Biochemist: The target is an SMI1/KNR4 family protein from Streptomyces.

Target sequence: MDTASFASLVTQVRAEHPKWLDLFEGWVATDEDIALANTTLGTQLPDDYVWFMQNYGGGAFGFVEILPIVAPEPGIDDLLRTNQEGYTPSDFIAIAPVGTGDWWGFTTEGGRCSRPVHFAYHDAPDIELQHPDFLEFLARTALNPR

Starting minibinder: MKKLYREIPEGRRPIYNPERKARIIARAIELLADADEEIEEVEVHFDAKLKELLELVERLIKKNPKYKEVRVEGGVIIARVRRN

Computed backbone of the complex, before any changes:
Amino acid sequence: MDTASFASLVTQVRAEHPKWLDLFEGWVATDEDIALANTTLGTQLPDDYVWFMQNYGGGAFGFVEILPIVAPEPGIDDLLRTNQEGYTPSDFIAIAPVGTGDWWGFTTEGGRCSRPVHFAYHDAPDIELQHPDFLEFLARTALNPR
Amino acid sequence: MKKLYREIPEGRRPIYNPERKARIIARAIELLADADEEIEEVEVHFDAKLKELLELVERLIKKNPKYKEVRVEGGVIIARVRRN
């Protein structure tokens, strides 16, 4: 999904389903936050994910919680902490928690994140490709009750 | 009777902000129930280790006028959806 189509979808959701986004904090990432994340995690984050994080930000985005890049205050979790604590799979960048144990995220190889969004299970070693890119992932999960 | 069924499993990672997590869980359940007018009951199952999270979600569900007959049985919140 391209950025223009995604932005139109968000505008439509805000008009038709404002409650879906009324808890969304919108913790926008700076260029410095993105650079820190790439350096700290040893990878390059996908362009569409970075675009979303800089234009919308982290928080409770519809039906999905999106980790901010860097916590805006104490008691808020973030991308950097989540991926350095040893609870996430190897070669994987967790970007969104699912319940209290599963993750959506990107696989990593050769210092780069995958374009598709994968699902990582807390109780099995499996990591499954779920969506072709991050904006499509949001459209089909965060902005969809089904 | 059509039910909304949800499981909240225990993960290995600590929950750093259980109050915020509870608000997110409770809102998601409410919005899913709103999306299907045939749903008459919600049934939310928490892992035994998630007692604090259950209690926070229960409090939010009990405050919400969308629900009636809210009860907790063995790690399960059960609530009837009020249809107007």
């Amino acid at each position: 999904m391209d950025t223009a189509s995604f932005a139109s979808l968000v505008t439509q959701v805000r008009a038709e389903h404002p409650k879906w986004l009324d808890l969304f904090e919108g913790w926008v990432a700076t260029d410095e936050d993105i650079a820190l994340a790439n350096t700290t995690l040893g990878t390059q984050l996908p362009d569409d994910y970075v675009w979303f994080m800089q234009n919308y930000g982290g928080g409770a985005f519809g039906f999905v919680e999106i980790l901010p890049i860097v916590a805006p205050e104490p008691g808020i979790d973030d991308l950097l902490r989540t991926n350095q604590e040893g609870y996430t799979p190897s070669d994987f960048i967790a970007i969104a928690p699912v319940g209290t144990g599963d993750w959506w995220g990107f696989t990593t190889e050769g210092g780069r994140c995958s374009r598709p969004v994968h699902f990582a299970y807390h109780d099995a070693p499996d990591i499954e490709l779920q969506h072709p890119d991050f904006l499509e992932f949001l459209a089909r999960t965060a902005l969809n009750p089904r | 009777m059509k039910k909304l069924y949800r499981e909240i499993p225990e993960g290995r990672r600590p929950i750093y902000n259980p109050e915020r997590k509870a608000r997110i869980i409770a809102r998601a359940i409410e919005l899913l129930a709103d999306a299907d007018e045939e749903i008459e009951e919600v049934e939310v199952h928490f892992d035994a280790k998630l007692k604090e999270l259950l209690e926070l979600v229960e409090r939010l569900i009990k405050k919400n006028p969308k629900y009636k007959e809210v009860r907790v049985e063995g790690g399960v919140i059960i609530a009837r959806v009020r249809r107007n």

Structural biologist: All structures and binding changes here are computed predictions, not measurements.

Biochemist: In the first round, how does the I8R variant bind compared with the starting design?

Structural biologist: It is predicted to bind far more weakly. Binder Ile8, in the first strand, only grazes target Thr100, and with arginine there the binder cannot be placed reliably. So slight a contact doesn't explain so large a loss.

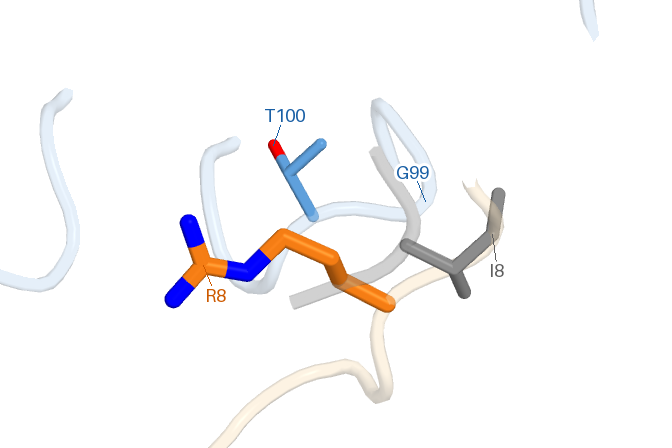
I8R, with the old side chain in gray, the new one in orange, and target Gly99 and Thr100 in blue. Throughout, dashed lines are the polar contacts of just the one model drawn; the discussion ignores those that don't recur across predictions.

Biochemist: Is R12Q harmful or helpful to the complex?

Structural biologist: Neither; it is modelled as roughly neutral and isn't kept. In this binder loop, glutamine retains arginine's contact with target Tyr87 and adds His122. Elsewhere, binder Glu30 gains a salt bridge to target Lys19, while backbone hydrogen bonds to target Thr100 disappear, so the changes may cancel.

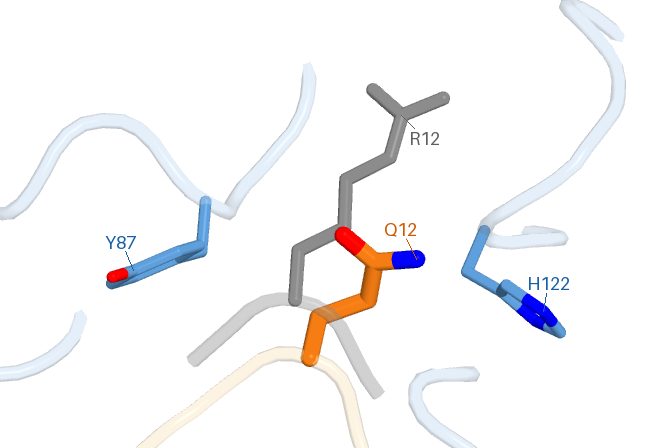
R12Q beside target Tyr87 and His122.

Biochemist: Does R20E give better affinity than the running best has?

Structural biologist: No, predicted affinity is far poorer. Binder Arg20, in the first helix, forms salt bridges with target Glu25 and Glu65 and lies against Trp27. The variant has no dependable binding arrangement, probably because those acidic residues repel glutamate.

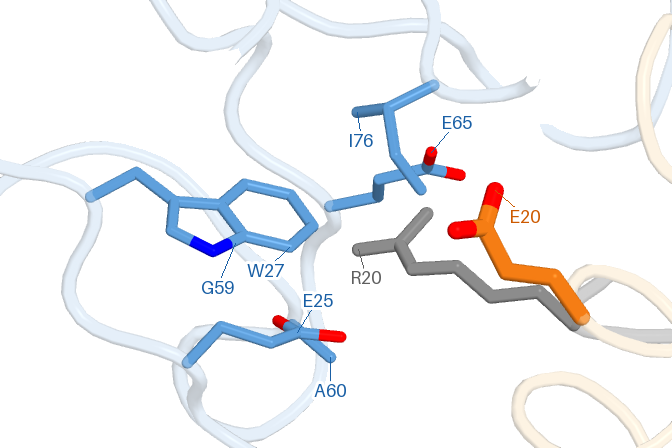
R20E laid onto the earlier design's pose, near target Glu25, Trp27 and Glu65.

Biochemist: If we introduce P9N, should we expect the binder to improve?

Structural biologist: Yes, a large improvement is expected, and this becomes the running best. Binder Pro9 has a backbone hydrogen bond to target Thr100. Asparagine rests against Thr100 and bonds backbone to backbone with target Gly99, Thr100 and Gly101, although binder Gly11 loses its bond to Thr100. Proline is rigid and lacks an amide hydrogen, so replacing it plausibly lets the loops pair.

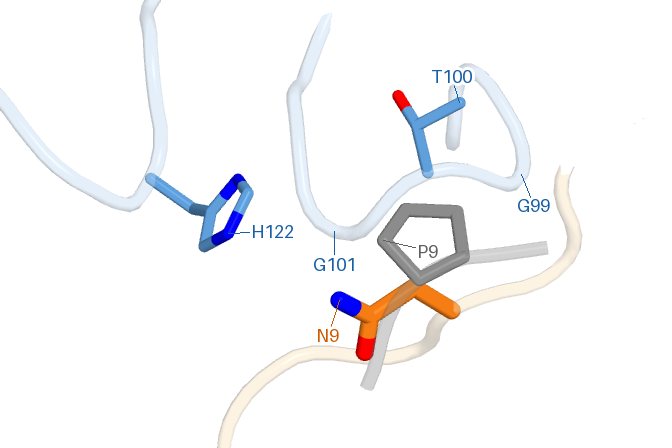
P9N beside target Gly99, Thr100 and Gly101.

Biochemist: Does the N9S+R20Y variant still hold onto the target as well?

Structural biologist: Yes, about as well in the prediction, so neither edit is carried forward. Serine preserves the backbone pairing. Tyrosine gives up arginine's salt bridges but hydrogen-bonds to target Glu25 and contacts Trp27 and Ile76, while binder Lys21 gains a salt bridge to target Asp77. These contacts may compensate.

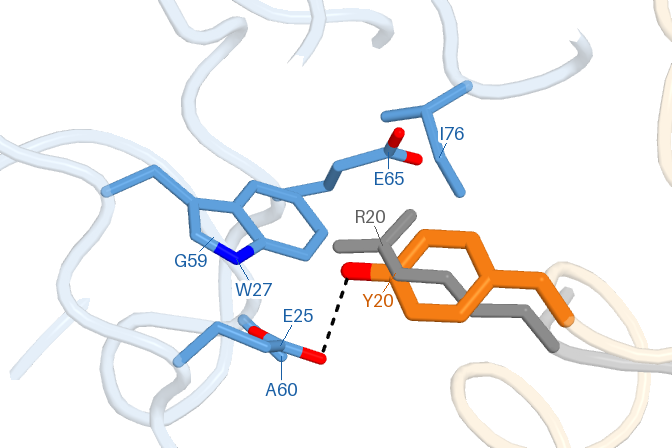
R20Y among target Glu25, Trp27, Glu65 and Ile76.

Biochemist: How does Y16P compare with the running best?

Structural biologist: Its computed binding is weaker. Binder Tyr16, in the loop, lies against target Asp77 and Arg81 and hydrogen-bonds to Glu85. Proline reaches only Gly75 and Asp77. The shorter reach could matter, or proline may constrain the backbone awkwardly.

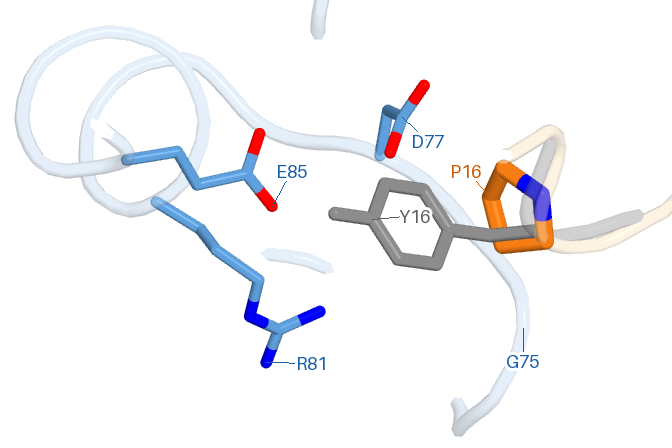
Y16P near target Gly75, Asp77, Arg81 and Glu85.

Biochemist: Does A28E help or harm the complex?

Structural biologist: Neither, by prediction. Binder Ala28, in the first helix, only brushes target Phe63, and glutamate does likewise. A carboxylate has little to offer that nonpolar ring.

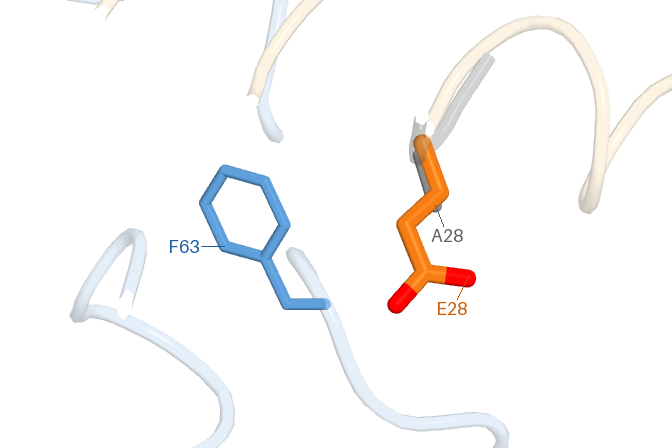
A28E beside target Phe63.

Biochemist: Does Y16K bring better affinity?

Structural biologist: No, modelled affinity is about equal. Lysine exchanges tyrosine's contacts for salt bridges with target Asp77 and Glu85 and a contact with Gly75. It also approaches the target's positive Arg81, which may offset the attraction.

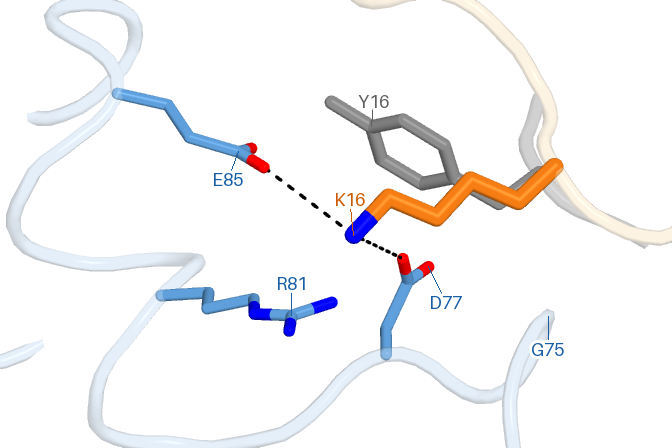
Y16K among target Asp77, Arg81 and Glu85.

Biochemist: Should we expect improvement from I24A+R27Q?

Structural biologist: No, expect a steep decline. In the binder's first helix, Ile24 sits against target Ala60, whereas alanine makes no lasting contact. Gln27 keeps arginine's contact with target Leu23 but loses the salt bridge to Asp22. Either loss could matter, and this round cannot separate them.

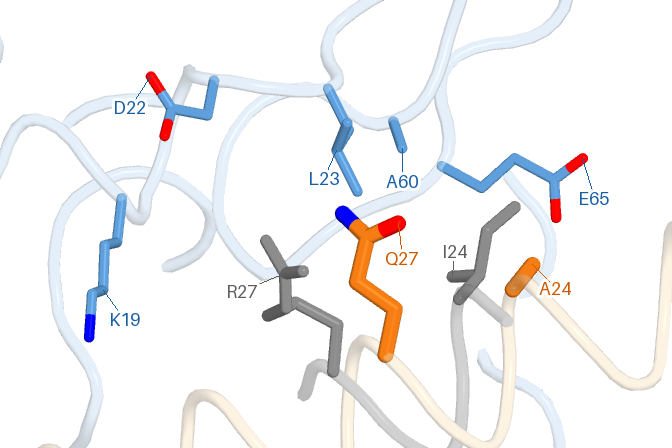
I24A+R27Q near target Asp22, Leu23 and Ala60.

Biochemist: Does R20D+D36E hold on as well as the running best?

Structural biologist: No, it is predicted to hold on far less well, and its placement is uncertain. Binder Asp36, in a loop, has no stable target contact to lose. I suspect the acid replacing Arg20 near target Glu25 and Glu65, as with R20E, though neither edit is isolated here.

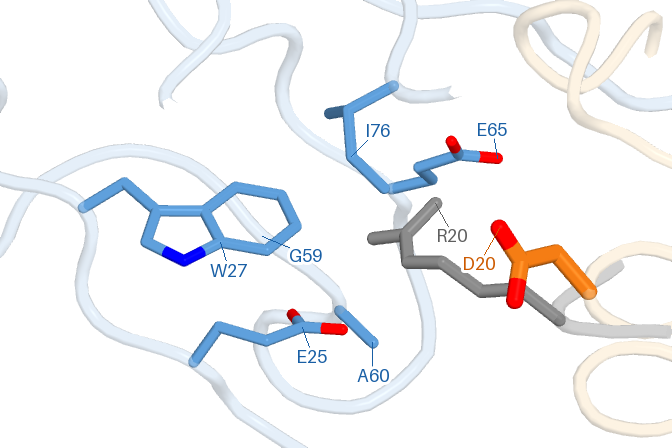
R20D laid onto the earlier design's pose, near target Glu25, Trp27 and Glu65.

Biochemist: How does the R20I variant bind?

Structural biologist: Far more weakly than the running best, according to the prediction. The binder sits differently, with isoleucine just skimming target Gly62. Arginine's contacts with target Glu25, Glu65 and Trp27 are gone, suggesting that hydrophobic bulk alone cannot serve this site.

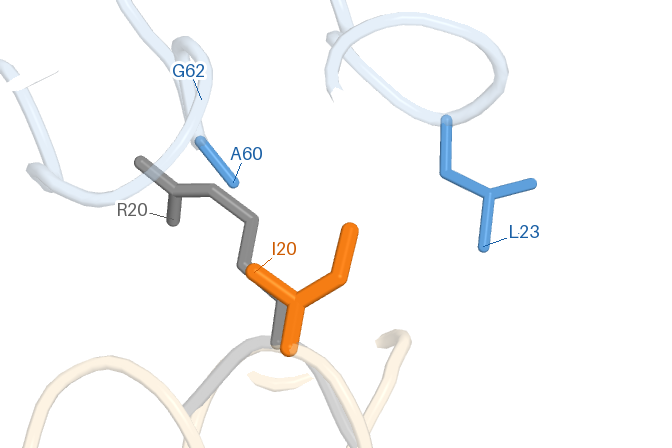
R20I with the old binder laid onto the new pose, near target Leu23, Ala60 and Gly62.

Biochemist: Is N9D helpful or harmful?

Structural biologist: It is computed to be roughly neutral, so asparagine stays. Aspartate makes the same backbone bonds with target Gly99, Thr100 and Gly101. Serine does too, which suggests that the main chain matters more than the choice among these small polar side chains.

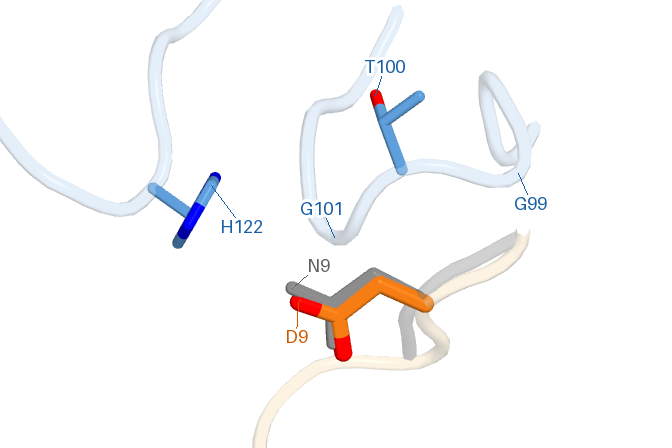
N9D beside target Gly99, Thr100 and Gly101.

Biochemist: Does R27H give better affinity than the running best?

Structural biologist: Yes, predicted affinity is better, and the edit is kept alongside P9N. Histidine maintains the contact with target Leu23 and trades arginine's salt bridge to Asp22 for a hydrogen bond to the backbone of target Lys19. The compact polar ring may fit this spot better than a long, flexible chain.

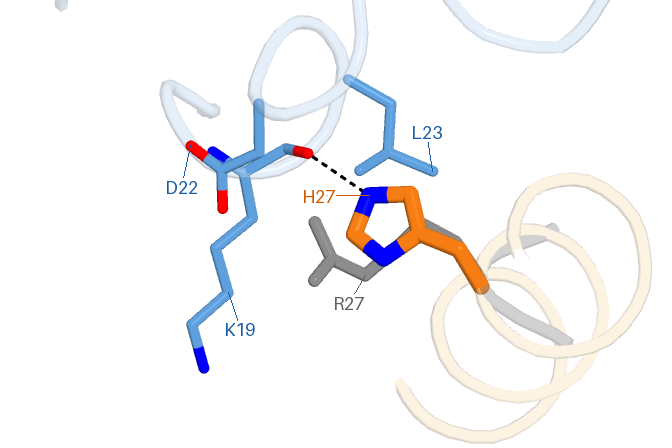
R27H beside target Lys19, Asp22 and Leu23.

Biochemist: Would Y16L be expected to improve the binder?

Structural biologist: No, expect no meaningful change. Leucine still contacts target Asp77 and Arg81 and adds Gly75, while binder Asn17 loses its hydrogen bond to that glycine. Tyrosine's bond to target Glu85 also goes, so it appears dispensable.

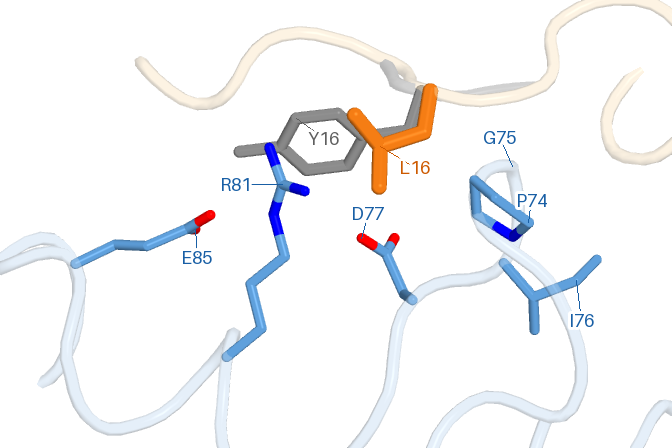
Y16L near target Gly75, Asp77, Arg81 and Glu85.

Biochemist: With N17W+R20Y, does the binder hold on as well as before?

Structural biologist: No, its modelled hold is much weaker. In the binder loop, Trp17 leans on target Ile76 in place of asparagine's hydrogen bond to the Gly75 backbone. Binder Tyr20 contacts target Glu25 and Trp27 without arginine's salt bridges. Because R20Y is tolerated alongside N9S, the bulky tryptophan is a suspect, but the combination could be responsible.

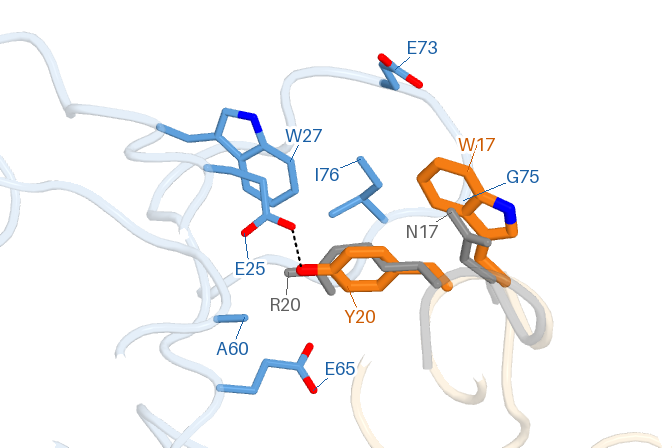
N17W+R20Y near target Glu25, Trp27, Gly75 and Ile76.

Biochemist: How does Y16E bind relative to the running best?

Structural biologist: It is predicted to bind about the same, so tyrosine stays. Glutamate drops tyrosine's contacts, touches target Gly75 and sits near the like-charged Asp77. The contacts don't explain this tolerance, but it suggests that proline's problem here is its backbone.

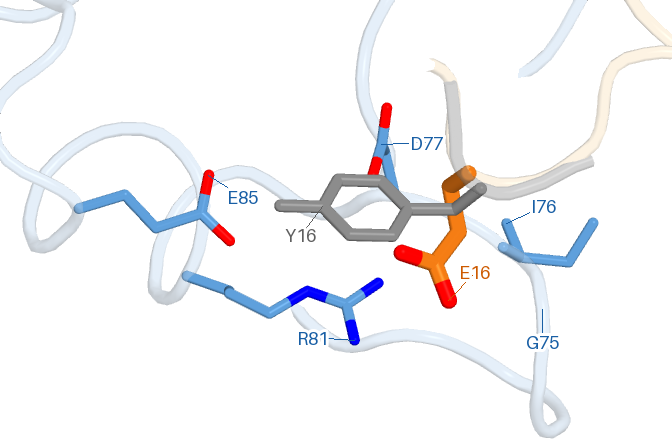
Y16E near target Gly75, Asp77, Arg81 and Glu85.

Biochemist: Is R12G+A28I harmful or helpful?

Structural biologist: Helpful in the prediction, and both edits are kept. Binder Ile28 settles against target Phe63, which alanine hardly reaches, while Gly12 gives up most of arginine's contact with target Tyr87. Better hydrophobic packing is a plausible reason, but glycine may also relax the loop, so neither gets sole credit.

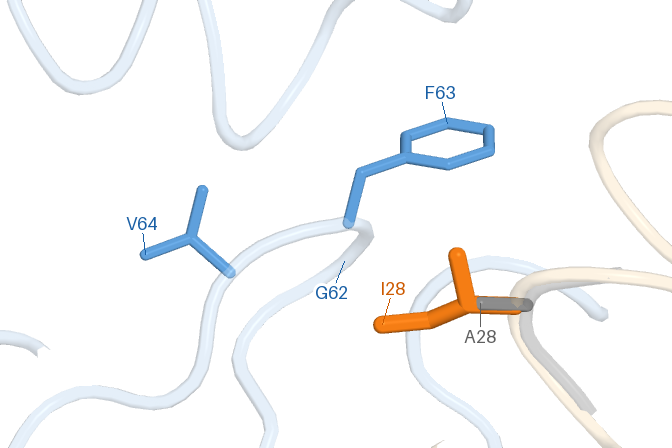
A28I beside target Gly62, Phe63 and Val64.

Biochemist: Which design is best overall?

Structural biologist: The one carrying P9N+R12G+R27H+A28I. It is predicted to bind far better than the start, with a confidently modelled interface.

Final sequence: MKKLYREINEGGRPIYNPERKARIIAHIIELLADADEEIEEVEVHFDAKLKELLELVERLIKKNPKYKEVRVEGGVIIARVRRN

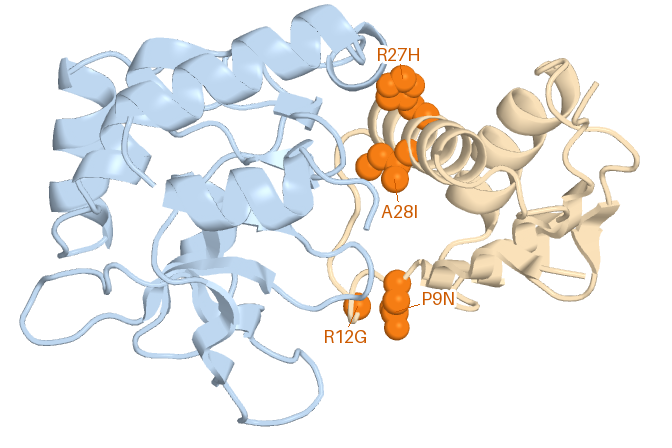
The final complex, with the target in pale blue, the binder in pale orange and side chains that differ from the start as orange spheres.

Biochemist: What does this target want from a binder?

Structural biologist: The predictions favor a loop and a helix working together. In the binder loop, position 9 suits a small polar residue whose backbone can pair with the target's Gly99 to Gly101 stretch. Binder Arg13 forms salt bridges with target Asp77 and Glu85 and, like Pro14, rests against target Tyr87, though neither binder position is varied. Position 16 is permissive, accepting tyrosine, lysine, leucine or glutamate.

On the helix, they favor Arg20 facing target Glu25, Glu65 and Trp27, with binder Lys21 also meeting Glu65. Tyrosine at 20 is tolerated in only one of its pairings. Histidine is preferred to arginine at 27. Nonpolar side chains complete the surface: binder Ile24 against target Ala60, binder Ile28, Leu31 and Leu32 around target Phe63, and binder Ala35 against target Pro145.

The predictions disfavor proline at 9 or 16, arginine at 8, and an acid or isoleucine at 20, along with the combinations I24A+R27Q and N17W+R20Y.